# Fitting a minibinder to a lysine-rich cullin surface

How does a small protein grip a surface where exposed hydrocarbon and charged groups lie side by side? Our target, a cullin family profile domain-containing protein from flowering plants (Mesangiospermae), has a helical site that mixes leucines, isoleucines and alanines with lysines and acidic residues. Covering nonpolar surface is generally favorable, but burying an unpaired charge is costly. Lysine presents both at once, with a greasy stem and a charged tip.

Target: MTLSVLWALASIAPLIATAERKLLERHIPTILDKGFMMLMDGHRIKDLQRMYSLFSRVNALESLRQAISSYIRRTEQSIVMDEEKDKDMVSSLLEFKASLDSILEESFSKNEAFCNTIKDSFEHLINLRQNRPAELIAKFLDEKLRDGNKGTSEEELEGTLDKVLVLFRFIQGKDVFEALYKKDLAKRLLLGKSASIDAEKSMISKLKTECGS

Starting minibinder: SLSPGERADSDRQFKIPFLQDALAVYIREVRANRAAGLGEDPENRYNRRMVRIIRREIARLEAQ

Structure prediction before any mutation:
Amino acid sequence: MTLSVLWALASIAPLIATAERKLLERHIPTILDKGFMMLMDGHRIKDLQRMYSLFSRVNALESLRQAISSYIRRTEQSIVMDEEKDKDMVSSLLEFKASLDSILEESFSKNEAFCNTIKDSFEHLINLRQNRPAELIAKFLDEKLRDGNKGTSEEELEGTLDKVLVLFRFIQGKDVFEALYKKDLAKRLLLGKSASIDAEKSMISKLKTECGS
Amino acid sequence: SLSPGERADSDRQFKIPFLQDALAVYIREVRANRAAGLGEDPENRYNRRMVRIIRREIARLEAQ
């Protein structure tokens, strides 16, 4: 049964007899294997929303949750483990997290089990290499706080700081990040190279809230 | 909003504690590298230079 036929059946699933519902249930592994990864990679919000609705009606949301976990883990090598892509790791992590959060909100109705699965899988992914993600996140933050970034609005810069804080919450190398952040901050202050002192104060406040001091 | 003088005082009060935190990090790294036999490594020579620079800046800010 093709994906287009399965989507058509999803449109009328409330009217489908029990035998037809069981036929849809039997094809769930095929739907996940042949369609789900492509819909996630394509950021196909409406199709993913239809898939979520279908899986909910046939009591198969656990299978979809497991597929989300597998999707995130499949991405490990291309974002975190490939050392040749280290220069792009932070940007790739931020884009991937934003995509997952958008899909969770718009397609998966902020389902609590899905939210927890995304959080746990992303935490696993970002910590596959010891300390290196923490080092790269600190470097990324330093680049955004330097005077070369003065063309960025205060609102856009604050958004970037919040995104960095999201990644900080997930990393196990928080001590490595904080040591590098403190050294980089001192260098920015010593050389007068900070893009915004108000942004520096804001980031310190955000980090103090996360660490309790 | 703050006057120029109040802004300068606020910036100084902001800078001193964080320069002290960075100083502690550099001192810890200098000691760790020395214990590992890397005391004369270029990275550790840089760290010792940073310790001197940061101490001088803290003293300058405290004298204002």

Every structure and binding outcome here is computed rather than measured. The binder has 64 residues, so all higher residue numbers belong to the target. Each mutant is built on and compared with the current lead, the best design so far.

## D11N

The bottom line on D11N is essentially unchanged predicted binding, and the starting design remains the current lead. Binder Asp11 forms a salt bridge with target Lys201, whereas neutral Asn11 only grazes Ile197. This ion pair seems to add little, as is common when water competes for both charges.

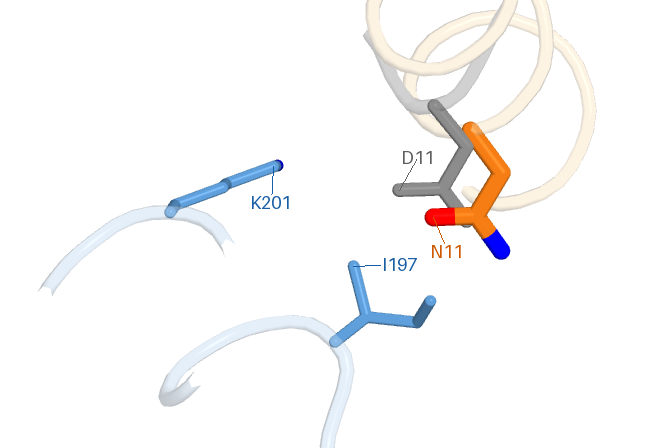
D11N near Ile197 and Lys201, with the old side chain gray, the new one orange and target residues blue. Throughout, dashed lines are the polar contacts of just the one model drawn; the text follows the consensus of the predictions, so the two can differ.

## A22I/Y46L/E57D

Relative to the current lead, A22I/Y46L/E57D makes the predicted interaction much weaker. Originally, Ala22 brushes target Lys182 and Ala186, Tyr46 brushes Lys187, and Glu57 rests against Leu190. The mutant cannot be placed reliably. Isoleucine may crowd position 22, but the three edits cannot be judged separately.

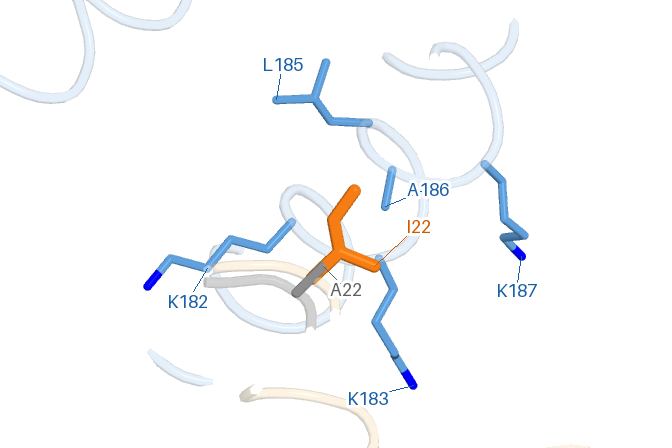
A22I overlaid on the earlier pose, near target Lys182, Lys183 and Ala186.

## D11T/I54M

Modelling suggests that D11T/I54M hinders recognition of the target. Thr11 gives up the Lys201 salt bridge, while Met54 meets Leu190 more fully than isoleucine does. Since D11N loses the same bridge harmlessly, the contacts do not explain the decline.

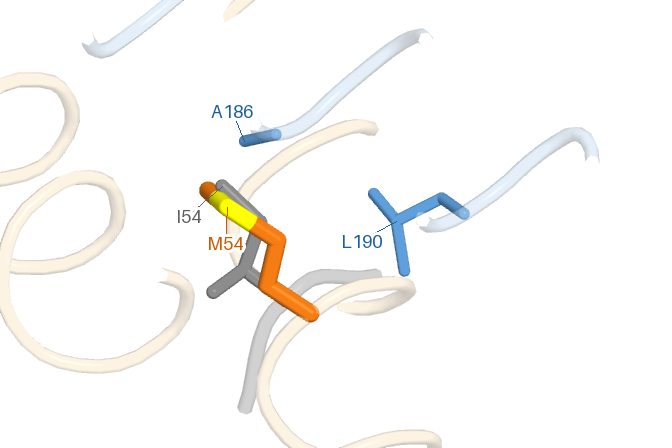
I54M beside target Ala186 and Leu190.

## D21I

Introduced into this binder, D21I is a large setback for predicted binding. Asp21 lies against target Lys182, and with isoleucine no dependable binding arrangement emerges. A small acidic side chain plausibly suits this positive neighbor better than a branched hydrocarbon.

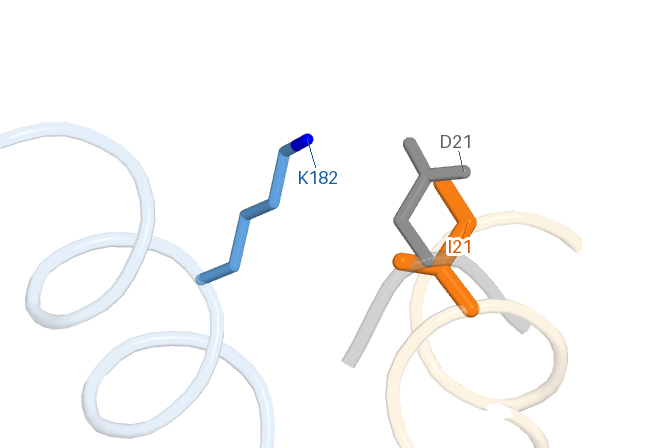
D21I beside target Lys182.

## I53K

I53K, in the binder's second helix, is predicted to disfavor binding. Ile53 sits against target Leu190, but Lys53 hardly reaches it, and binder Leu19 loses its Leu190 contact too. The charge probably loosens a small hydrophobic cluster.

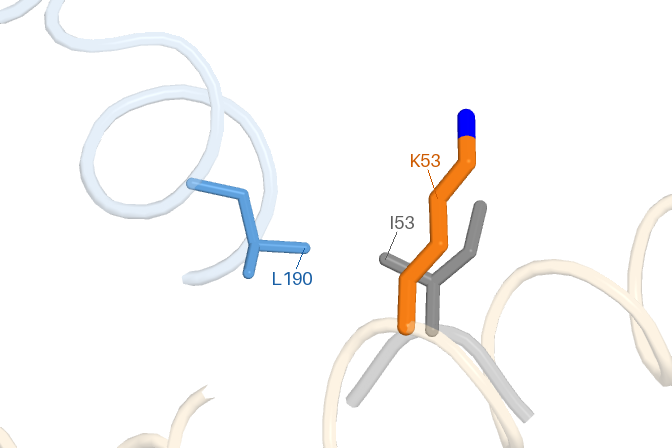
I53K beside target Leu190.

## S10E/F14W/E29I

For S10E/F14W/E29I, the verdict is much poorer predicted binding. In the current lead, Ser10 hydrogen-bonds to Lys201, Phe14 covers Glu200, Lys201 and Ile204, and Glu29 forms a salt bridge with Lys183. The mutant's placement is uncertain, so lost polar partners and the bulkier ring both remain possible causes.

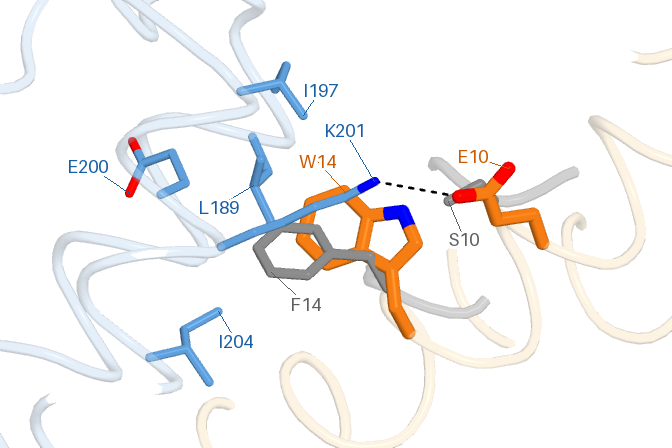
F14W and S10E near target Glu200, Lys201 and Ile204.

## L19F

Compared with the current lead, L19F makes the computed interaction much stronger, and the edit is carried forward. Leu19 touches target Ala186 and Leu190; Phe19 keeps both and adds Leu189. The broader ring apparently covers this nonpolar patch well enough to outweigh two side effects: binder Met50 leaves Lys187, and Arg7 approaches the similarly charged Lys201.

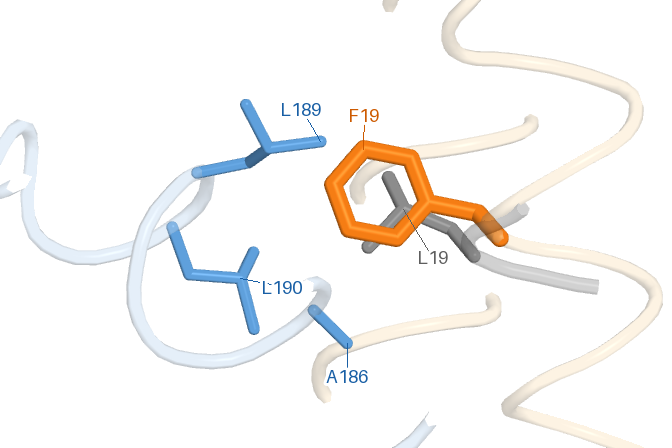
L19F with target Ala186, Leu189 and Leu190.

## Y26L

Our model suggests that Y26L severely hinders recognition. Tyr26 lies against target Lys183, while the leucine mutant yields no trustworthy pose. Tyrosine may offer a better surface for the lysine stem, or it may support the binder's own fold.

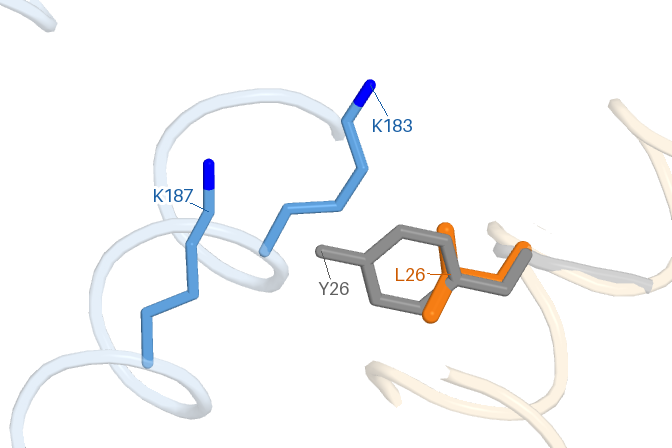
Y26L overlaid on the earlier pose, near target Lys183 and Lys187.

## F19H/A22L

In this binder, F19H/A22L is a major setback for predicted binding. The edits put a more polar ring where Phe19 covers Ala186, Leu189 and Leu190, and enlarge Ala22. No reliable complex results. Both mutants that enlarge position 22 fare badly, which hints at limited room, although neither isolates that edit.

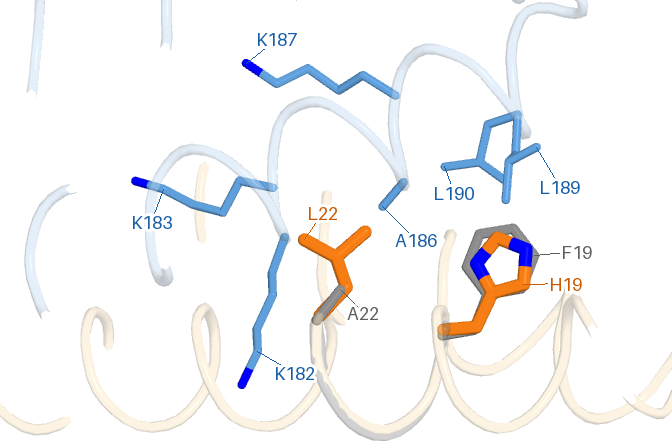
F19H and A22L overlaid on the earlier pose, near target Lys182, Ala186, Leu189 and Leu190.

## K15I/V25I/E29Q

K15I/V25I/E29Q, along the first helix, is expected to strongly disfavor binding. Ile15 retains the Leu189 contact, and Ile25 retains Ala179, Lys182 and Lys183. Gln29 replaces a salt bridge to Lys183 with a hydrogen bond, while Asp21 gains a bridge to Lys182. Losing the charge of Glu29 may matter, but these modest changes do not readily explain so large a drop.

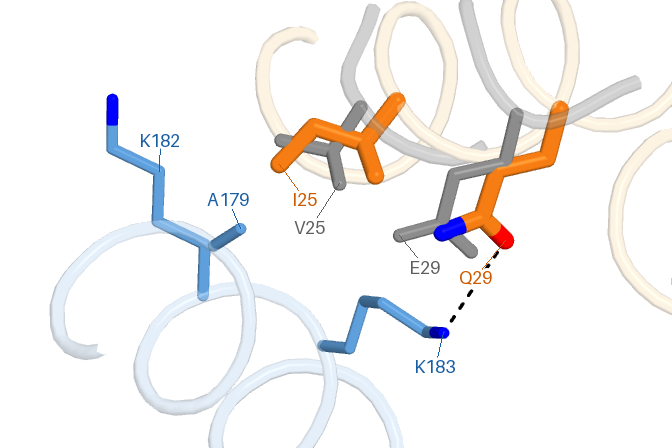
V25I and E29Q with target Ala179, Lys182 and Lys183.

## P17R/V25W

The bottom line on P17R/V25W is improved predicted binding, making this mutant the current lead. Neither Pro17 nor Arg17 holds a steady target contact, and Trp25 keeps only Lys183 of valine's three partners. Asp21 and Tyr26 lose their lysine contacts, Asp11 nears Ile197 and the acidic Asp198, and Arg7 is no longer close to Lys201.

These contacts offer no clear explanation. Proline lacks the backbone NH needed for helical hydrogen bonding, so replacing it may steady the first helix, though neither edit is tested alone.

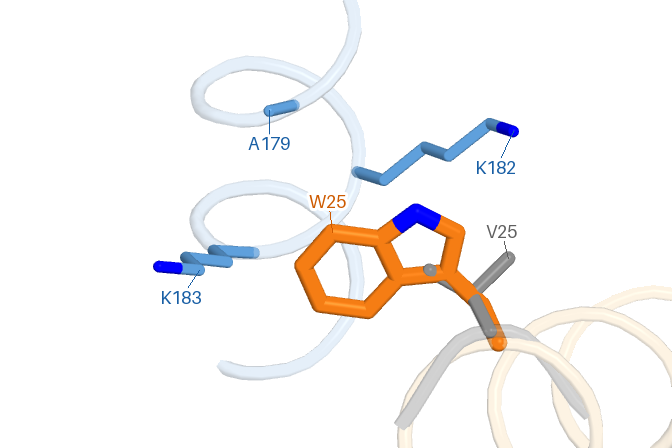
V25W near target Ala179, Lys182 and Lys183, with the old binder overlaid on the new pose.

## F14S/K15F/F19Y

Relative to the current lead, F14S/K15F/F19Y makes the modelled interaction much weaker. Ser14 and Phe15 make no lasting target contacts, and Tyr19 keeps Ala186 and Leu190 but loses Leu189. The binder shifts, gaining contacts at Lys182 and Lys183 while losing the Arg7–Asp198 bridge and Ser10–Lys201 hydrogen bond. Removing the Phe14 ring may release that end of the helix.

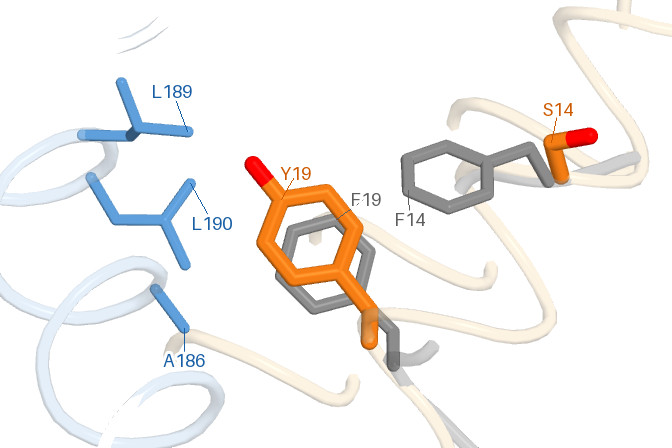
F19Y and F14S with target Ala186, Leu189 and Leu190, the old binder overlaid on the new pose.

## F14Q/K15L/E57F

Modelling suggests that F14Q/K15L/E57F greatly hinders recognition. It replaces the ring against Glu200, Lys201 and Ile204, along with side chains touching Leu189 and Leu190. Without a credible pose, we can only suspect that losing Phe14 again contributes.

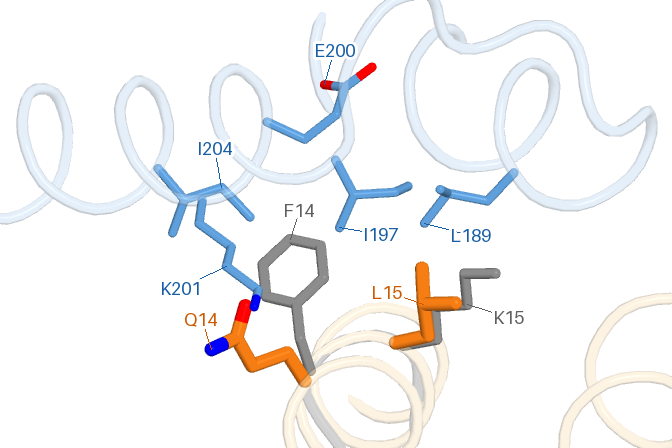
F14Q and K15L overlaid on the earlier pose, near target Leu189, Lys201 and Ile204.

## D41S

Introduced into this binder, D41S is a neutral change for predicted binding and is not kept. Position 41 lies in a loop, where neither side chain steadily touches the target, which probably explains the indifference.

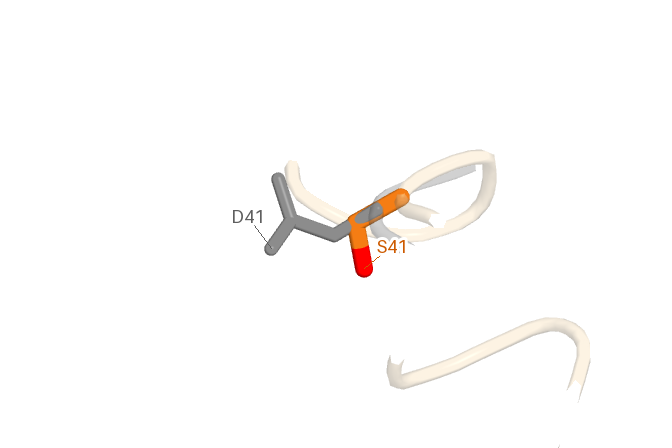
D41S, with no target residue close enough to draw.

## D11Y/F14I/I53M

Within the binding region, D11Y/F14I/I53M is predicted to strongly disfavor binding. It removes the acid paired with Lys201, exchanges the Phe14 ring for a branched chain, and alters a partner of Leu190. The complex is too uncertain to interpret, though position 14 is once more among the suspects.

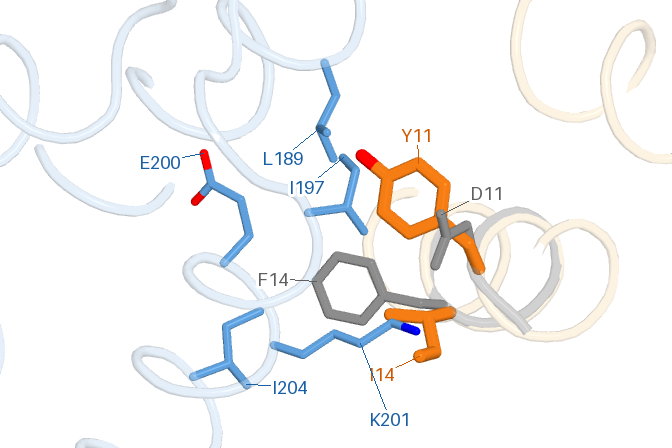
F14I and D11Y overlaid on the earlier pose, near target Ile197, Lys201 and Ile204.

## R7N/D11M/F18V

For R7N/D11M/F18V, the result is much poorer computed binding. Asn7 loses the Asp198 salt bridge, and Met11 keeps Ile197 but cannot pair with Lys201. The Ser10 hydrogen bond and the Lys15–Leu189 contact also disappear, although Tyr26 regains Lys183. Val18 still touches Leu185, Ala186 and Leu189, so the dismantled polar network is a plausible cause.

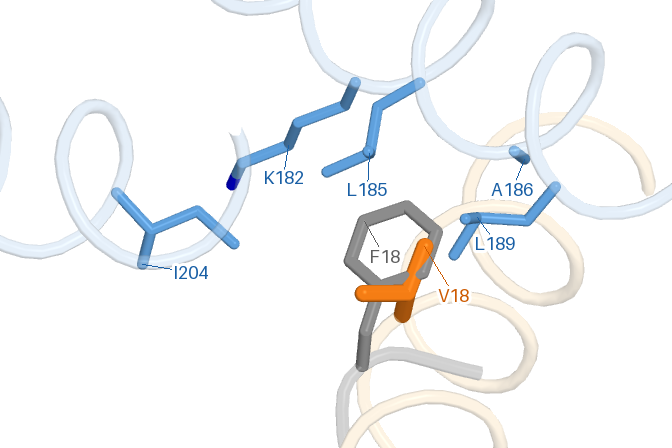
F18V with target Leu185, Ala186 and Leu189.

## F18A/F19H/W25V

Against the current lead, F18A/F19H/W25V makes the predicted interaction stronger, and all three edits are kept. Ala18 retains only Leu185, and His19 holds Ala186 and Leu190 but not Leu189. In exchange, Val25 again spans Ala179, Lys182 and Lys183, Asp21 and Tyr26 regain their lysine contacts, and Glu29 bridges to Lys183.

Smaller side chains may let the helix settle better against the lysines. His19 also appears in the much weaker F19H/A22L, so either its effect depends on its neighbors or the accompanying edits dominate.

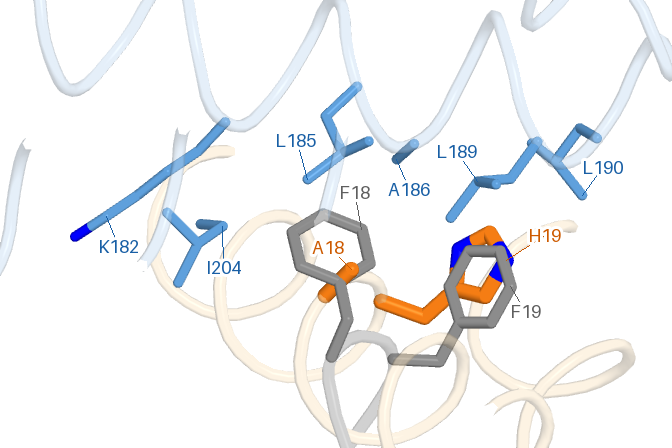
F18A and F19H with target Leu185, Ala186, Leu189 and Leu190.

## The overall best: P17R/F18A/L19H

This last mutant ranks highest, with far better predicted binding than the start and a confidently modelled interface. Its net edits are P17R/F18A/L19H.

Final sequence: SLSPGERADSDRQFKIRAHQDALAVYIREVRANRAAGLGEDPENRYNRRMVRIIRREIARLEAQ

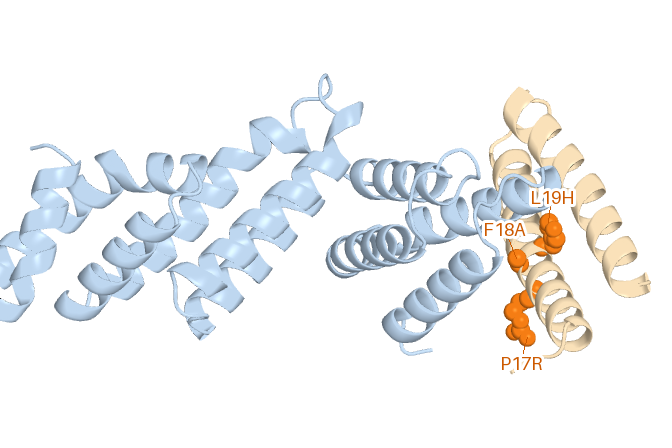
The final complex, with the target pale blue, the binder pale orange and side chains that differ from the start as orange spheres.

## What this target wants

The predictions favor a helix with a largely nonpolar center and polar partners at either end. Phe14 covers target Glu200, Lys201 and Ile204, and every mutant replacing it fares much worse, though always alongside other edits. Position 19 suits a ring over Ala186 and Leu190: phenylalanine clearly beats leucine, and histidine serves in combination with Ala18 and Val25. From the second helix, position 53 does better with isoleucine than lysine against Leu190.

At one end, Asp21, Val25, Tyr26 and Glu29 surround target Lys182 and Lys183 with acidic groups and packing surface. At the other, Arg7, Ser10 and Asp11 meet Asp198 and Lys201, although the Asp11 bridge alone appears dispensable.

The predictions argue directly against isoleucine at 21, leucine at 26 and lysine at 53, and more tentatively against bulk at 22, proline at 17 and stripping several polar contacts at once.